Researcher: The target is a CsoR family copper-sensing transcriptional repressor from Alphaproteobacteria: MCAEQSLAIRNRLNRVAGQVAGISRMIEEGAYCIDILTQLQAALAKAEDAILKQHADGCVAEAIASGDPDAQRAKFNELVDLIAKSKR

The starting design is a 92-residue minibinder: SDANNDAVGKRMGEEVAEEFRRTGSIGAALRKLVNHYLALDTLEAAEKLFEHTIKALEKLKAEEEDPELREGIQTVLIFTQYFLNATRNELQ

Modelled complex:
């Protein structure tokens, strides 16, 4: 993972941490449970997308460029399994 | 048959692009894509799915002006191209 991509991920994660702090404040102020869940789901979706973007910009792009069929197949199966399991 | 695989692949690929349009989410689009892939029985059908997904996403990207959304579409394209390459290598 290159230094620029690591910084971008850390910045995204810092924003998620701020959103989590905001959710804690909503609880203190008596926010409705559905609103809290909605905010948490949005924060996690943003973090997931940032990680997927980082992976695409680095490891997946390099695997495509390598041209090694066995490495491509192994990573393909790994990604399919990961994405399928993350579904719920 | 090739005609059936092409029609199913086109419908499924357009559904992936529409999922990104609806949600703006890389994860949501990729989950739709992987679920479609896992529902197919053959590598030939998977190839058509990935080919048509790329076409639909390129069309969506061409219409999108927001740089952040364009970047998200590009990310889904990178994964989909990787899946297509791996599928084609298996078909050899």
């Amino acid at each position: 993972m290159c230094a620029e991509q690591s910084l971008a991920i850390r910045n995204r994660l810092n924003r998620v941490a701020g959103q989590v702090a905001g959710i804690s404040r909503m609880i203190e102020e008596g926010a409705y449970c559905i609103d809290i869940l909605t905010q948490l789901q949005a924060a996690l979706a943003k973090a997931e997308d940032a990680i997927l973007k980082q992976h695409a910009d680095g490891c997946v792009a390099e695997a495509i460029a390598s041209g090694d069929p066995d490495a491509q197949r192994a990573k393909f199966n790994e990604l399919v399994d990961l994405i399928a399991k993350s579904k719920r | 048959s090739d005609a059936n695989n092409d029609a199913v692949g086109k419908r499924m690929g357009e559904e992936v692009a529409e999922e990104f349009r609806r949600t703006g989410s890389i994860g949501a689009a990729l989950r739709k894509l992987v679920n479609h892939y896992l529902a197919l029985d053959t590598l030939e059908a998977a190839e058509k799915l990935f080919e048509h997904t790329i076409k639909a996403l390129e069309k969506l990207k061409a219409e999108e002006e927001d740089p952040e959304l364009r970047e998200g579409i590009q990310t889904v394209l990178i994964f989909t191209q990787y899946f297509l390459n791996a599928t084609r290598n298996e078909l050899q």

How does it sit?

Modeller: Every structure and binding outcome here is predicted, not measured. The binder lays helices 2 and 4 against a helical face of the target. Binder F79, Y82 and F83 cover a nonpolar patch that includes target L52, V60, F76 and L79. Around it, binder R31, E71 and E90 form salt bridges with target E48, K53 and R73, respectively.

Researcher: What does G27L/I78K do? Binder G27 in helix 2 makes a backbone hydrogen bond to target D49, and I78 in helix 4 touches target A56 and V60.

Modeller: Predicted binding is reduced, and the mutant has no reliable placement. Leucine may crowd the close approach that glycine allows, while lysine brings charge to a nonpolar spot.

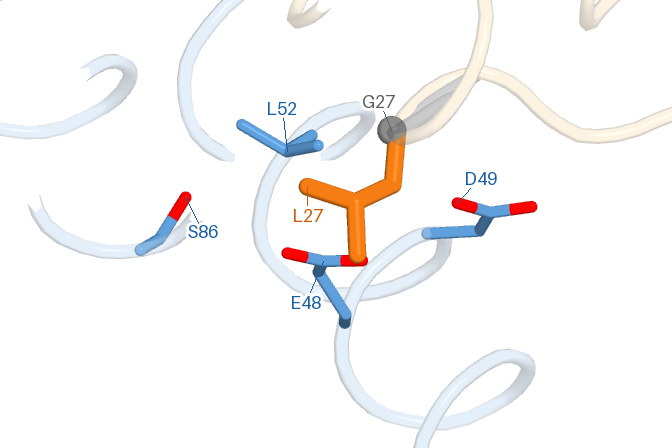
G27L overlaid on the earlier pose, with the old residue gray, the new one orange, and target E48, D49 and L52 blue. Each close-up shows one of several predicted models, with close polar atoms joined by dashes; the text follows the consensus of the predictions, so the two can differ.

Researcher: And L30R/R31H, in helix 2? L30 lies against target L52 and I83, while R31 pairs with target E48 and touches K87.

Modeller: The pair is predicted to be deleterious, with uncertain contacts. Burying arginine could be costly, and mostly uncharged histidine is probably a poor partner for glutamate.

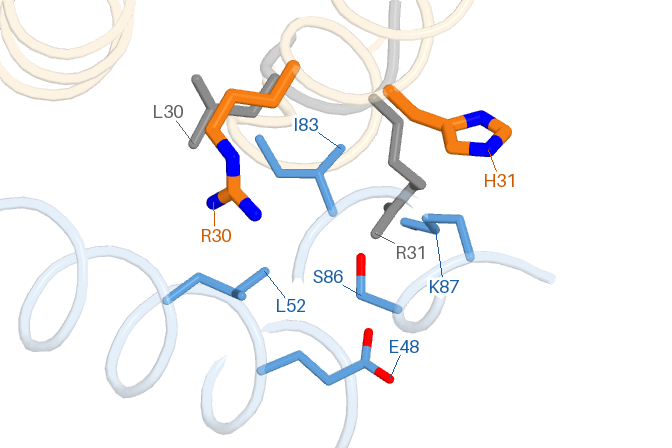
L30R/R31H beside target E48, L52, I83 and K87.

Researcher: How about V34Y/F83R? V34 in helix 2 meets target I83 and A84, and F83 in helix 4 meets target F76 and L79.

Modeller: This mutant has reduced predicted binding and no dependable pose. Tyrosine may be too bulky, or arginine too polar for the surface that phenylalanine covers.

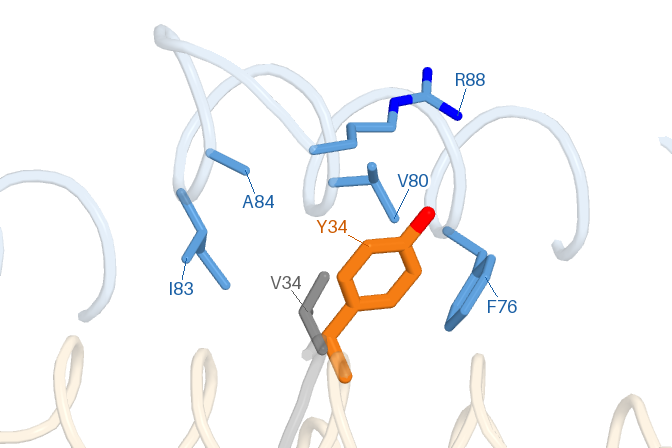
V34Y near target V80, I83 and A84.

Researcher: What about N35R/E68N? N35 in helix 2 touches target K87, while E68 in helix 4 has no consistent target contact.

Modeller: It is predicted to be neutral, so the starting design stays. The mutant's placement is uncertain, so contacts cannot explain the tolerance.

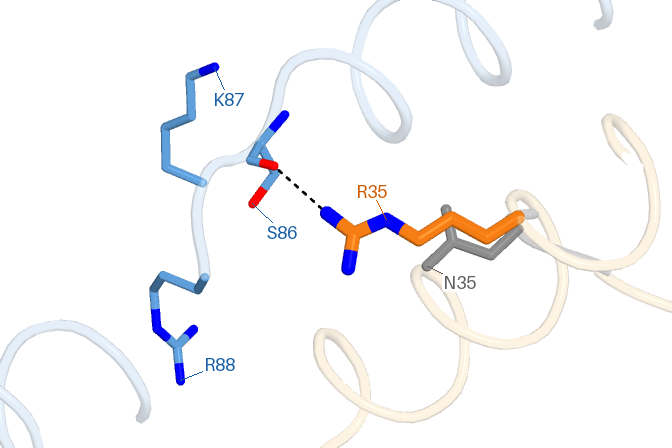
N35R alongside target S86, K87 and R88.

Researcher: L30K/Y37F changes the leucine facing target L52 and I83, plus a helix 2 tyrosine facing target F76 and V80. What happens?

Modeller: Predicted binding is reduced, and no clear arrangement emerges. As with L30R, charge among nonpolar neighbours is a plausible cause, though loss of the tyrosine hydroxyl cannot be excluded.

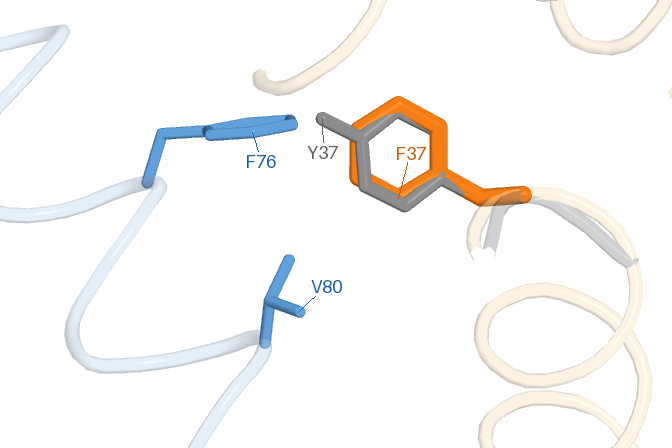
Y37F superimposed on the earlier pose, by target F76 and V80.

Researcher: And I26H/E71Q? I26 in helix 2 touches target D49 and L52, with a backbone hydrogen bond to D49. E71 in helix 4 pairs with target K53.

Modeller: These replacements are predicted to be deleterious. The new contacts are unresolved, but glutamine cannot form a salt bridge, and histidine may fit the target's leucine less well.

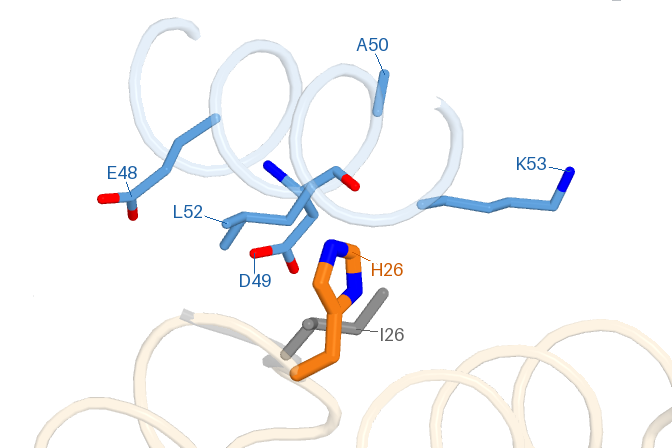
I26H laid onto the earlier pose, near target D49, L52 and K53.

Researcher: What of T75D/F79N, in helix 4? T75 touches target K53, and F79 nestles among target L52, H55, A56, V60 and L79.

Modeller: Predicted binding is reduced, without a trustworthy pose. Small, polar asparagine probably leaves the nonpolar patch poorly covered, whatever attraction aspartate offers the target's lysine.

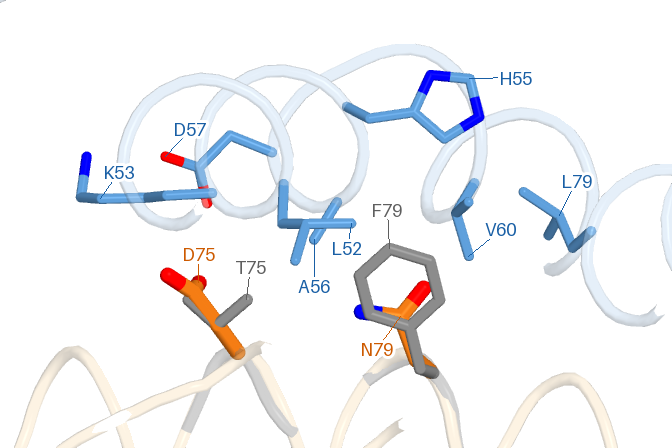
T75D/F79N overlaid on the earlier pose, among target L52, K53, V60 and L79.

Researcher: How does I26R/E71D fare? It replaces the isoleucine beside target D49 and L52, and the glutamate paired with target K53.

Modeller: Predicted binding is essentially unchanged, and neither replacement is kept. Binder R26 retains the backbone bond and adds a salt bridge to target D49, while D71 still pairs with target K53. Losses may offset that gain: the arginine sits near that same positive lysine, binder T75 loses contact with it, and binder S25 and G27 lose their hydrogen bonds to target D49.

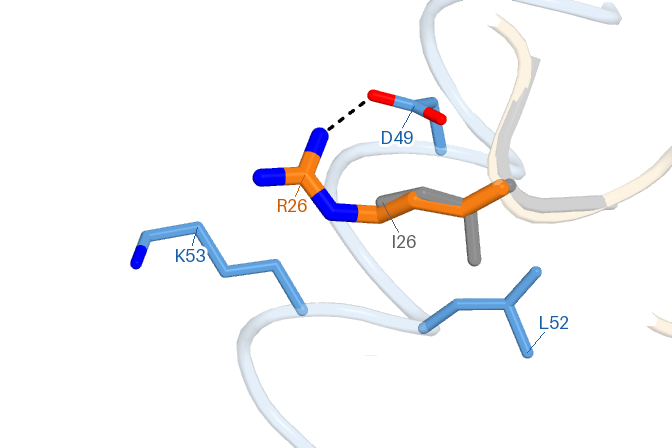
I26R with target D49, L52 and K53.

Researcher: And S25Y/I78H? S25, in a loop, hydrogen-bonds to target D49, and I78 rests on target A56 and V60.

Modeller: The mutant is predicted to be neutral and is not carried forward. Y25 lies against target A45 and D49, while H78 only grazes target D57. The tyrosine's added surface may compensate for the lost contacts.

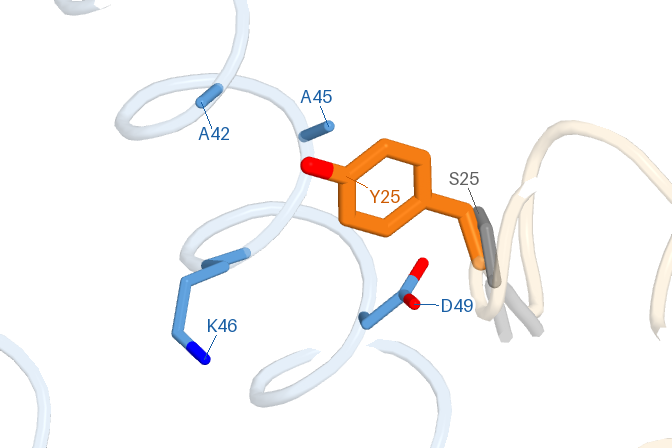
S25Y near target A45, K46 and D49.

Researcher: What about E71I/Y82N? E71 pairs with target K53. Y82, in helix 4, contacts target V60, I64, Q72, K75, F76 and L79, and hydrogen-bonds to the backbone of Q72 and F76.

Modeller: It is predicted to be deleterious, and the binder cannot be placed with confidence. Losing the salt bridge, the ring's broad contact, or both could account for that.

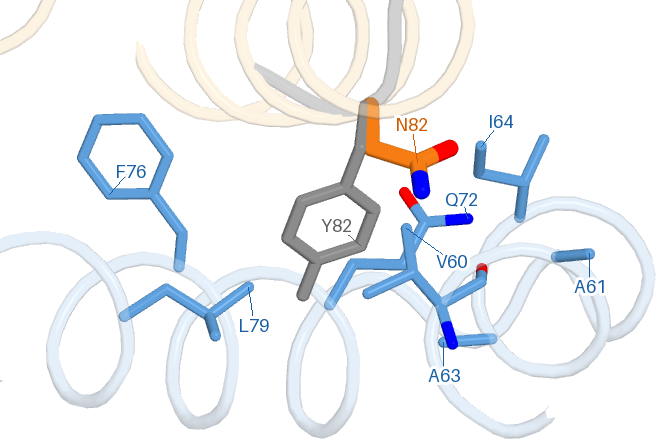
Y82N superimposed on the earlier pose, among target V60, I64, Q72 and F76.

Researcher: I26M/T75L puts nonpolar side chains where isoleucine meets target D49 and L52 and threonine meets target K53. What follows?

Modeller: Predicted binding is reduced. With no settled pose, the reason is unclear, although the shapes of the original beta-branched side chains may fit better.

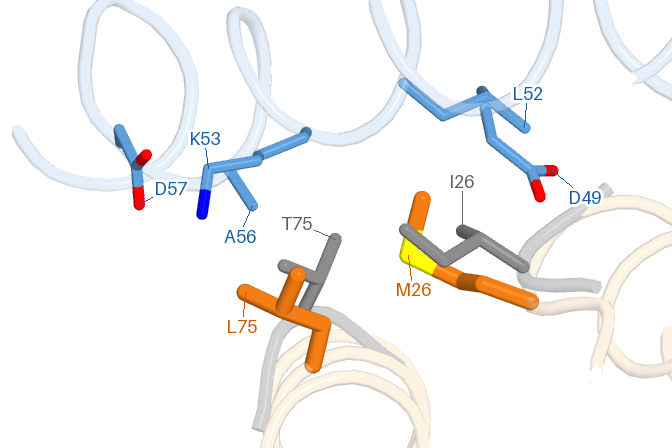
I26M/T75L beside target D49, L52, K53 and A56.

Researcher: And I26M/F79S, combining that methionine with serine in place of the ring between target L52, V60 and L79?

Modeller: This is also predicted to be deleterious, with an ill-defined interface. Serine probably leaves a cavity, but I26M appears in both this mutant and the previous one and may contribute.

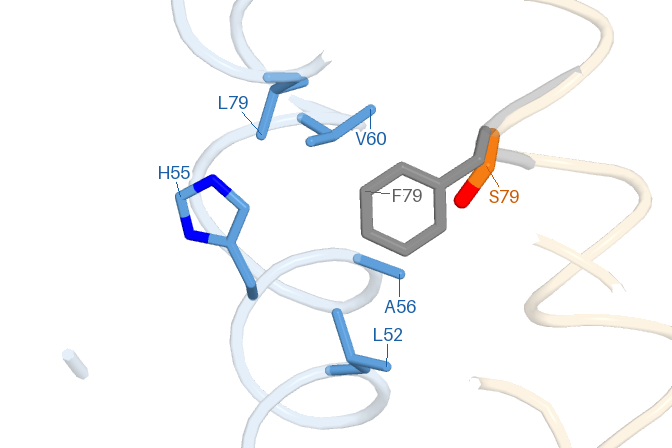
F79S laid onto the earlier pose, facing target L52, H55, V60 and L79.

Researcher: What does P67E/Y82F do? P67 in helix 4 has no lasting target contact. Y82 sits among target V60, I64 and F76 and hydrogen-bonds to the target backbone.

Modeller: Predicted binding is improved, making this the best design so far, and both replacements carry forward. F82 keeps the tyrosine's neighbours without its hydrogen bonds. Binder R31 gains contact with target S86, and V34 with target V80. A hydroxyl may cost more to bury here than its bonds repay, though replacing proline could also help the helix.

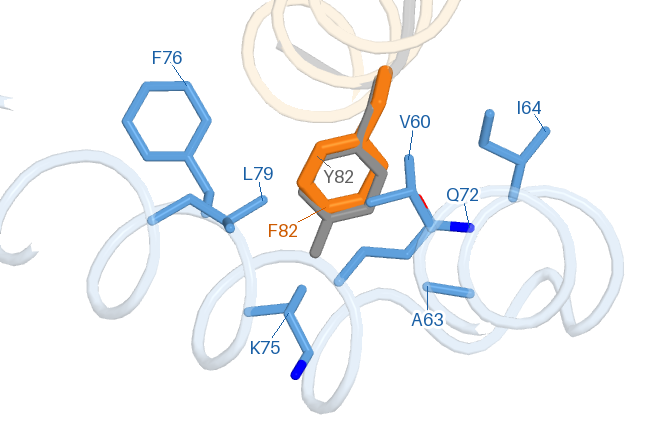
Y82F surrounded by target V60, I64, Q72 and F76.

Researcher: From that design, what about L38K/F79A? L38 in helix 2 touches target V80, and F79 still covers target L52, H55, A56, V60 and L79.

Modeller: Predicted binding is greatly reduced, and no credible pose remains. Every mutant that shrinks binder F79 fares worse, suggesting its bulk matters, although lysine beside the target's valine may add a penalty.

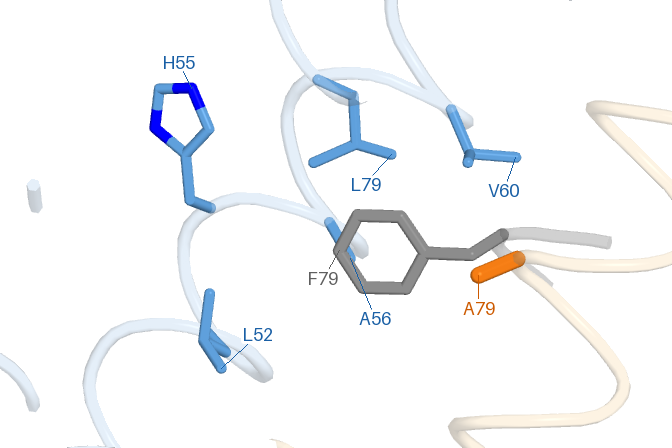
F79A opposite target L52, H55, A56, V60 and L79.

Researcher: And I26Y/L30V? Both original residues touch target L52, with I26 also meeting target D49 and L30 meeting target I83.

Modeller: The pair is predicted to be strongly deleterious. Its contacts are uncertain, but enlarging one side chain while shortening its neighbour could spoil the fit around target L52.

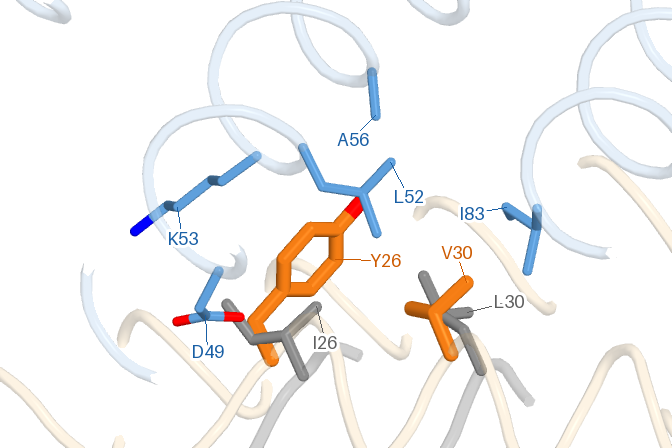
I26Y/L30V near target D49, L52 and I83.

Researcher: How about V34A/T53V? V34 now touches target V80, I83 and A84, while T53 in helix 3 has no regular target partner.

Modeller: Here predicted binding is reduced. A34 still reaches target I83 and A84 but loses V80, which binder F83 now touches. Alanine may fill the space too sparsely, or T53V may affect the binder's own fold.

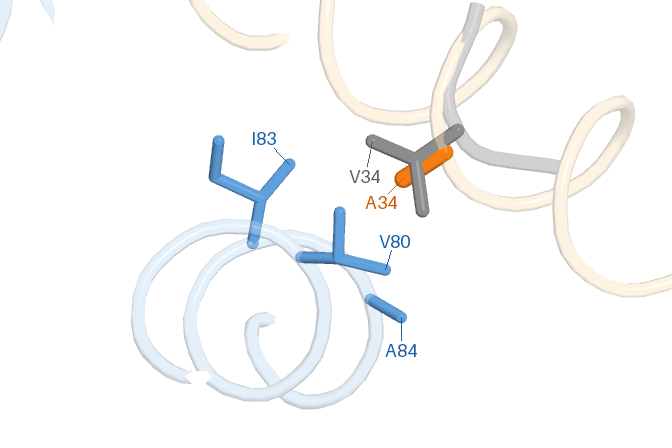
V34A facing target V80, I83 and A84.

Researcher: What of R31Q/F82E? In the best design so far, R31 pairs with target E48, hydrogen-bonds to S86, and touches I83 and the like-charged R88. F82 occupies the pocket around target V60, I64 and F76.

Modeller: Predicted binding is sharply reduced, with no convincing placement. Burying glutamate in a largely nonpolar pocket is probably expensive, and glutamine also gives up the salt bridge.

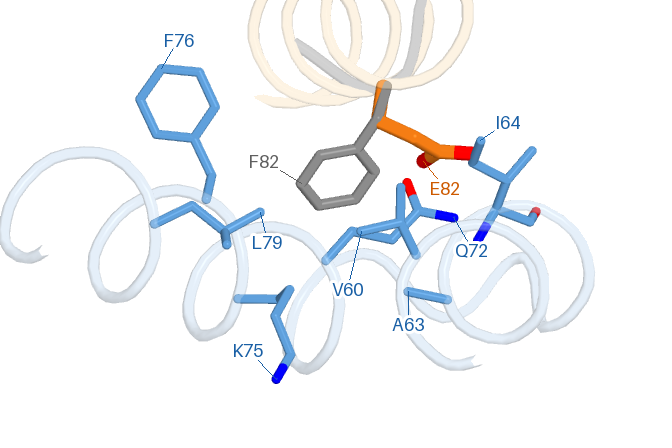
F82E overlaid on the earlier pose, among target V60, I64, K75 and F76.

Researcher: And R31S/F83I? That replaces the arginine paired with target E48 and the ring against target F76 and L79.

Modeller: It is predicted to be highly deleterious, and the geometry is unresolved. Serine lacks arginine's reach and charge, while isoleucine may not reproduce the ring's flat contact. Either could be responsible.

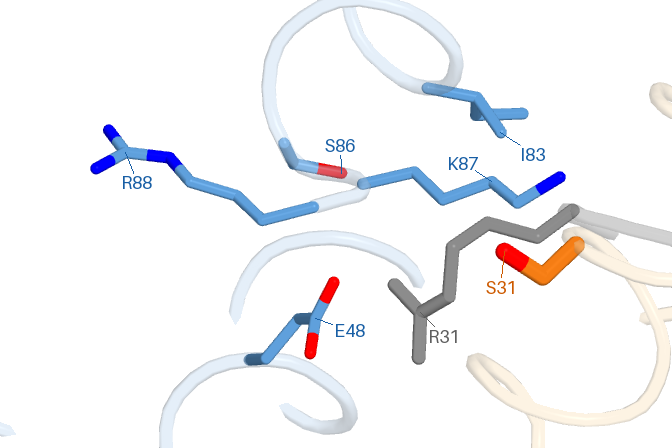
R31S beside target E48, I83, S86 and R88.

Researcher: What does S1N/F82L do? S1, at the binder's N-terminus, makes no persistent target contact. F82 touches target V60, I64, Q72, K75, F76 and L79.

Modeller: Predicted binding is greatly improved, and both replacements are kept. L82 retains those neighbours except target L79. Binder N85 gains contact with target Q72, and N89 with target P69, while binder L30, R31 and V34 lose target I83, S86 and A84, respectively. Leucine may let the end of helix 4 settle closer. N1 still has no stable target contact, so F82L is the likelier cause, though no mutant isolates it.

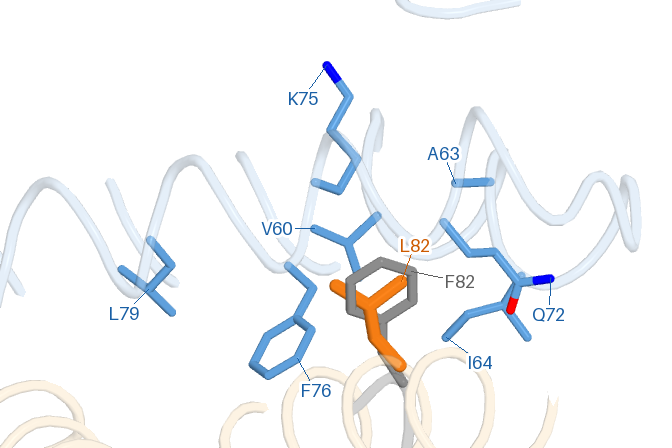
F82L among target V60, I64, Q72, K75 and F76.

Researcher: Which design is best overall?

Modeller: The one carrying S1N/P67E/Y82L, with a confidently modelled interface and predicted binding far better than at the start: NDANNDAVGKRMGEEVAEEFRRTGSIGAALRKLVNHYLALDTLEAAEKLFEHTIKALEKLKAEEEDEELREGIQTVLIFTQLFLNATRNELQ

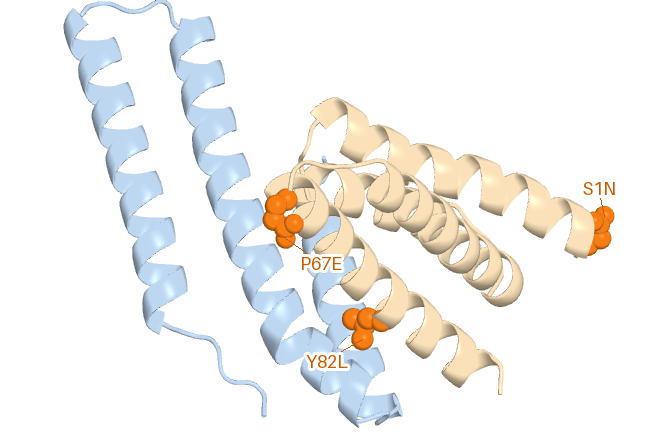
The whole final complex, with the target pale blue, the binder pale orange and the S1N/P67E/Y82L side chains as orange spheres.

Researcher: What does this target want from a binder?

Modeller: The predictions favor a closely fitted nonpolar centre, although paired replacements leave each position's role an inference. On binder helix 4, that means phenylalanines at 79 and 83, isoleucine at 78, and a nonpolar residue at 82, where leucine appears to suit the pocket around target V60, I64 and F76 better than a ring. On helix 2, binder L30, V34 and Y37 extend the cover over target L52, V80 and I83.

At the rim, the predictions favor keeping binder R31 opposite target E48, and G27 where the backbone approaches target D49. Binder positions 25, 26 and 71 tolerate some combinations, such as I26R/E71D, which gives both side chains an oppositely charged partner. The predictions argue against shrinking binder F79 or V34, placing charge at 30, 78, 82 or 83, and putting small polar side chains in the nonpolar centre.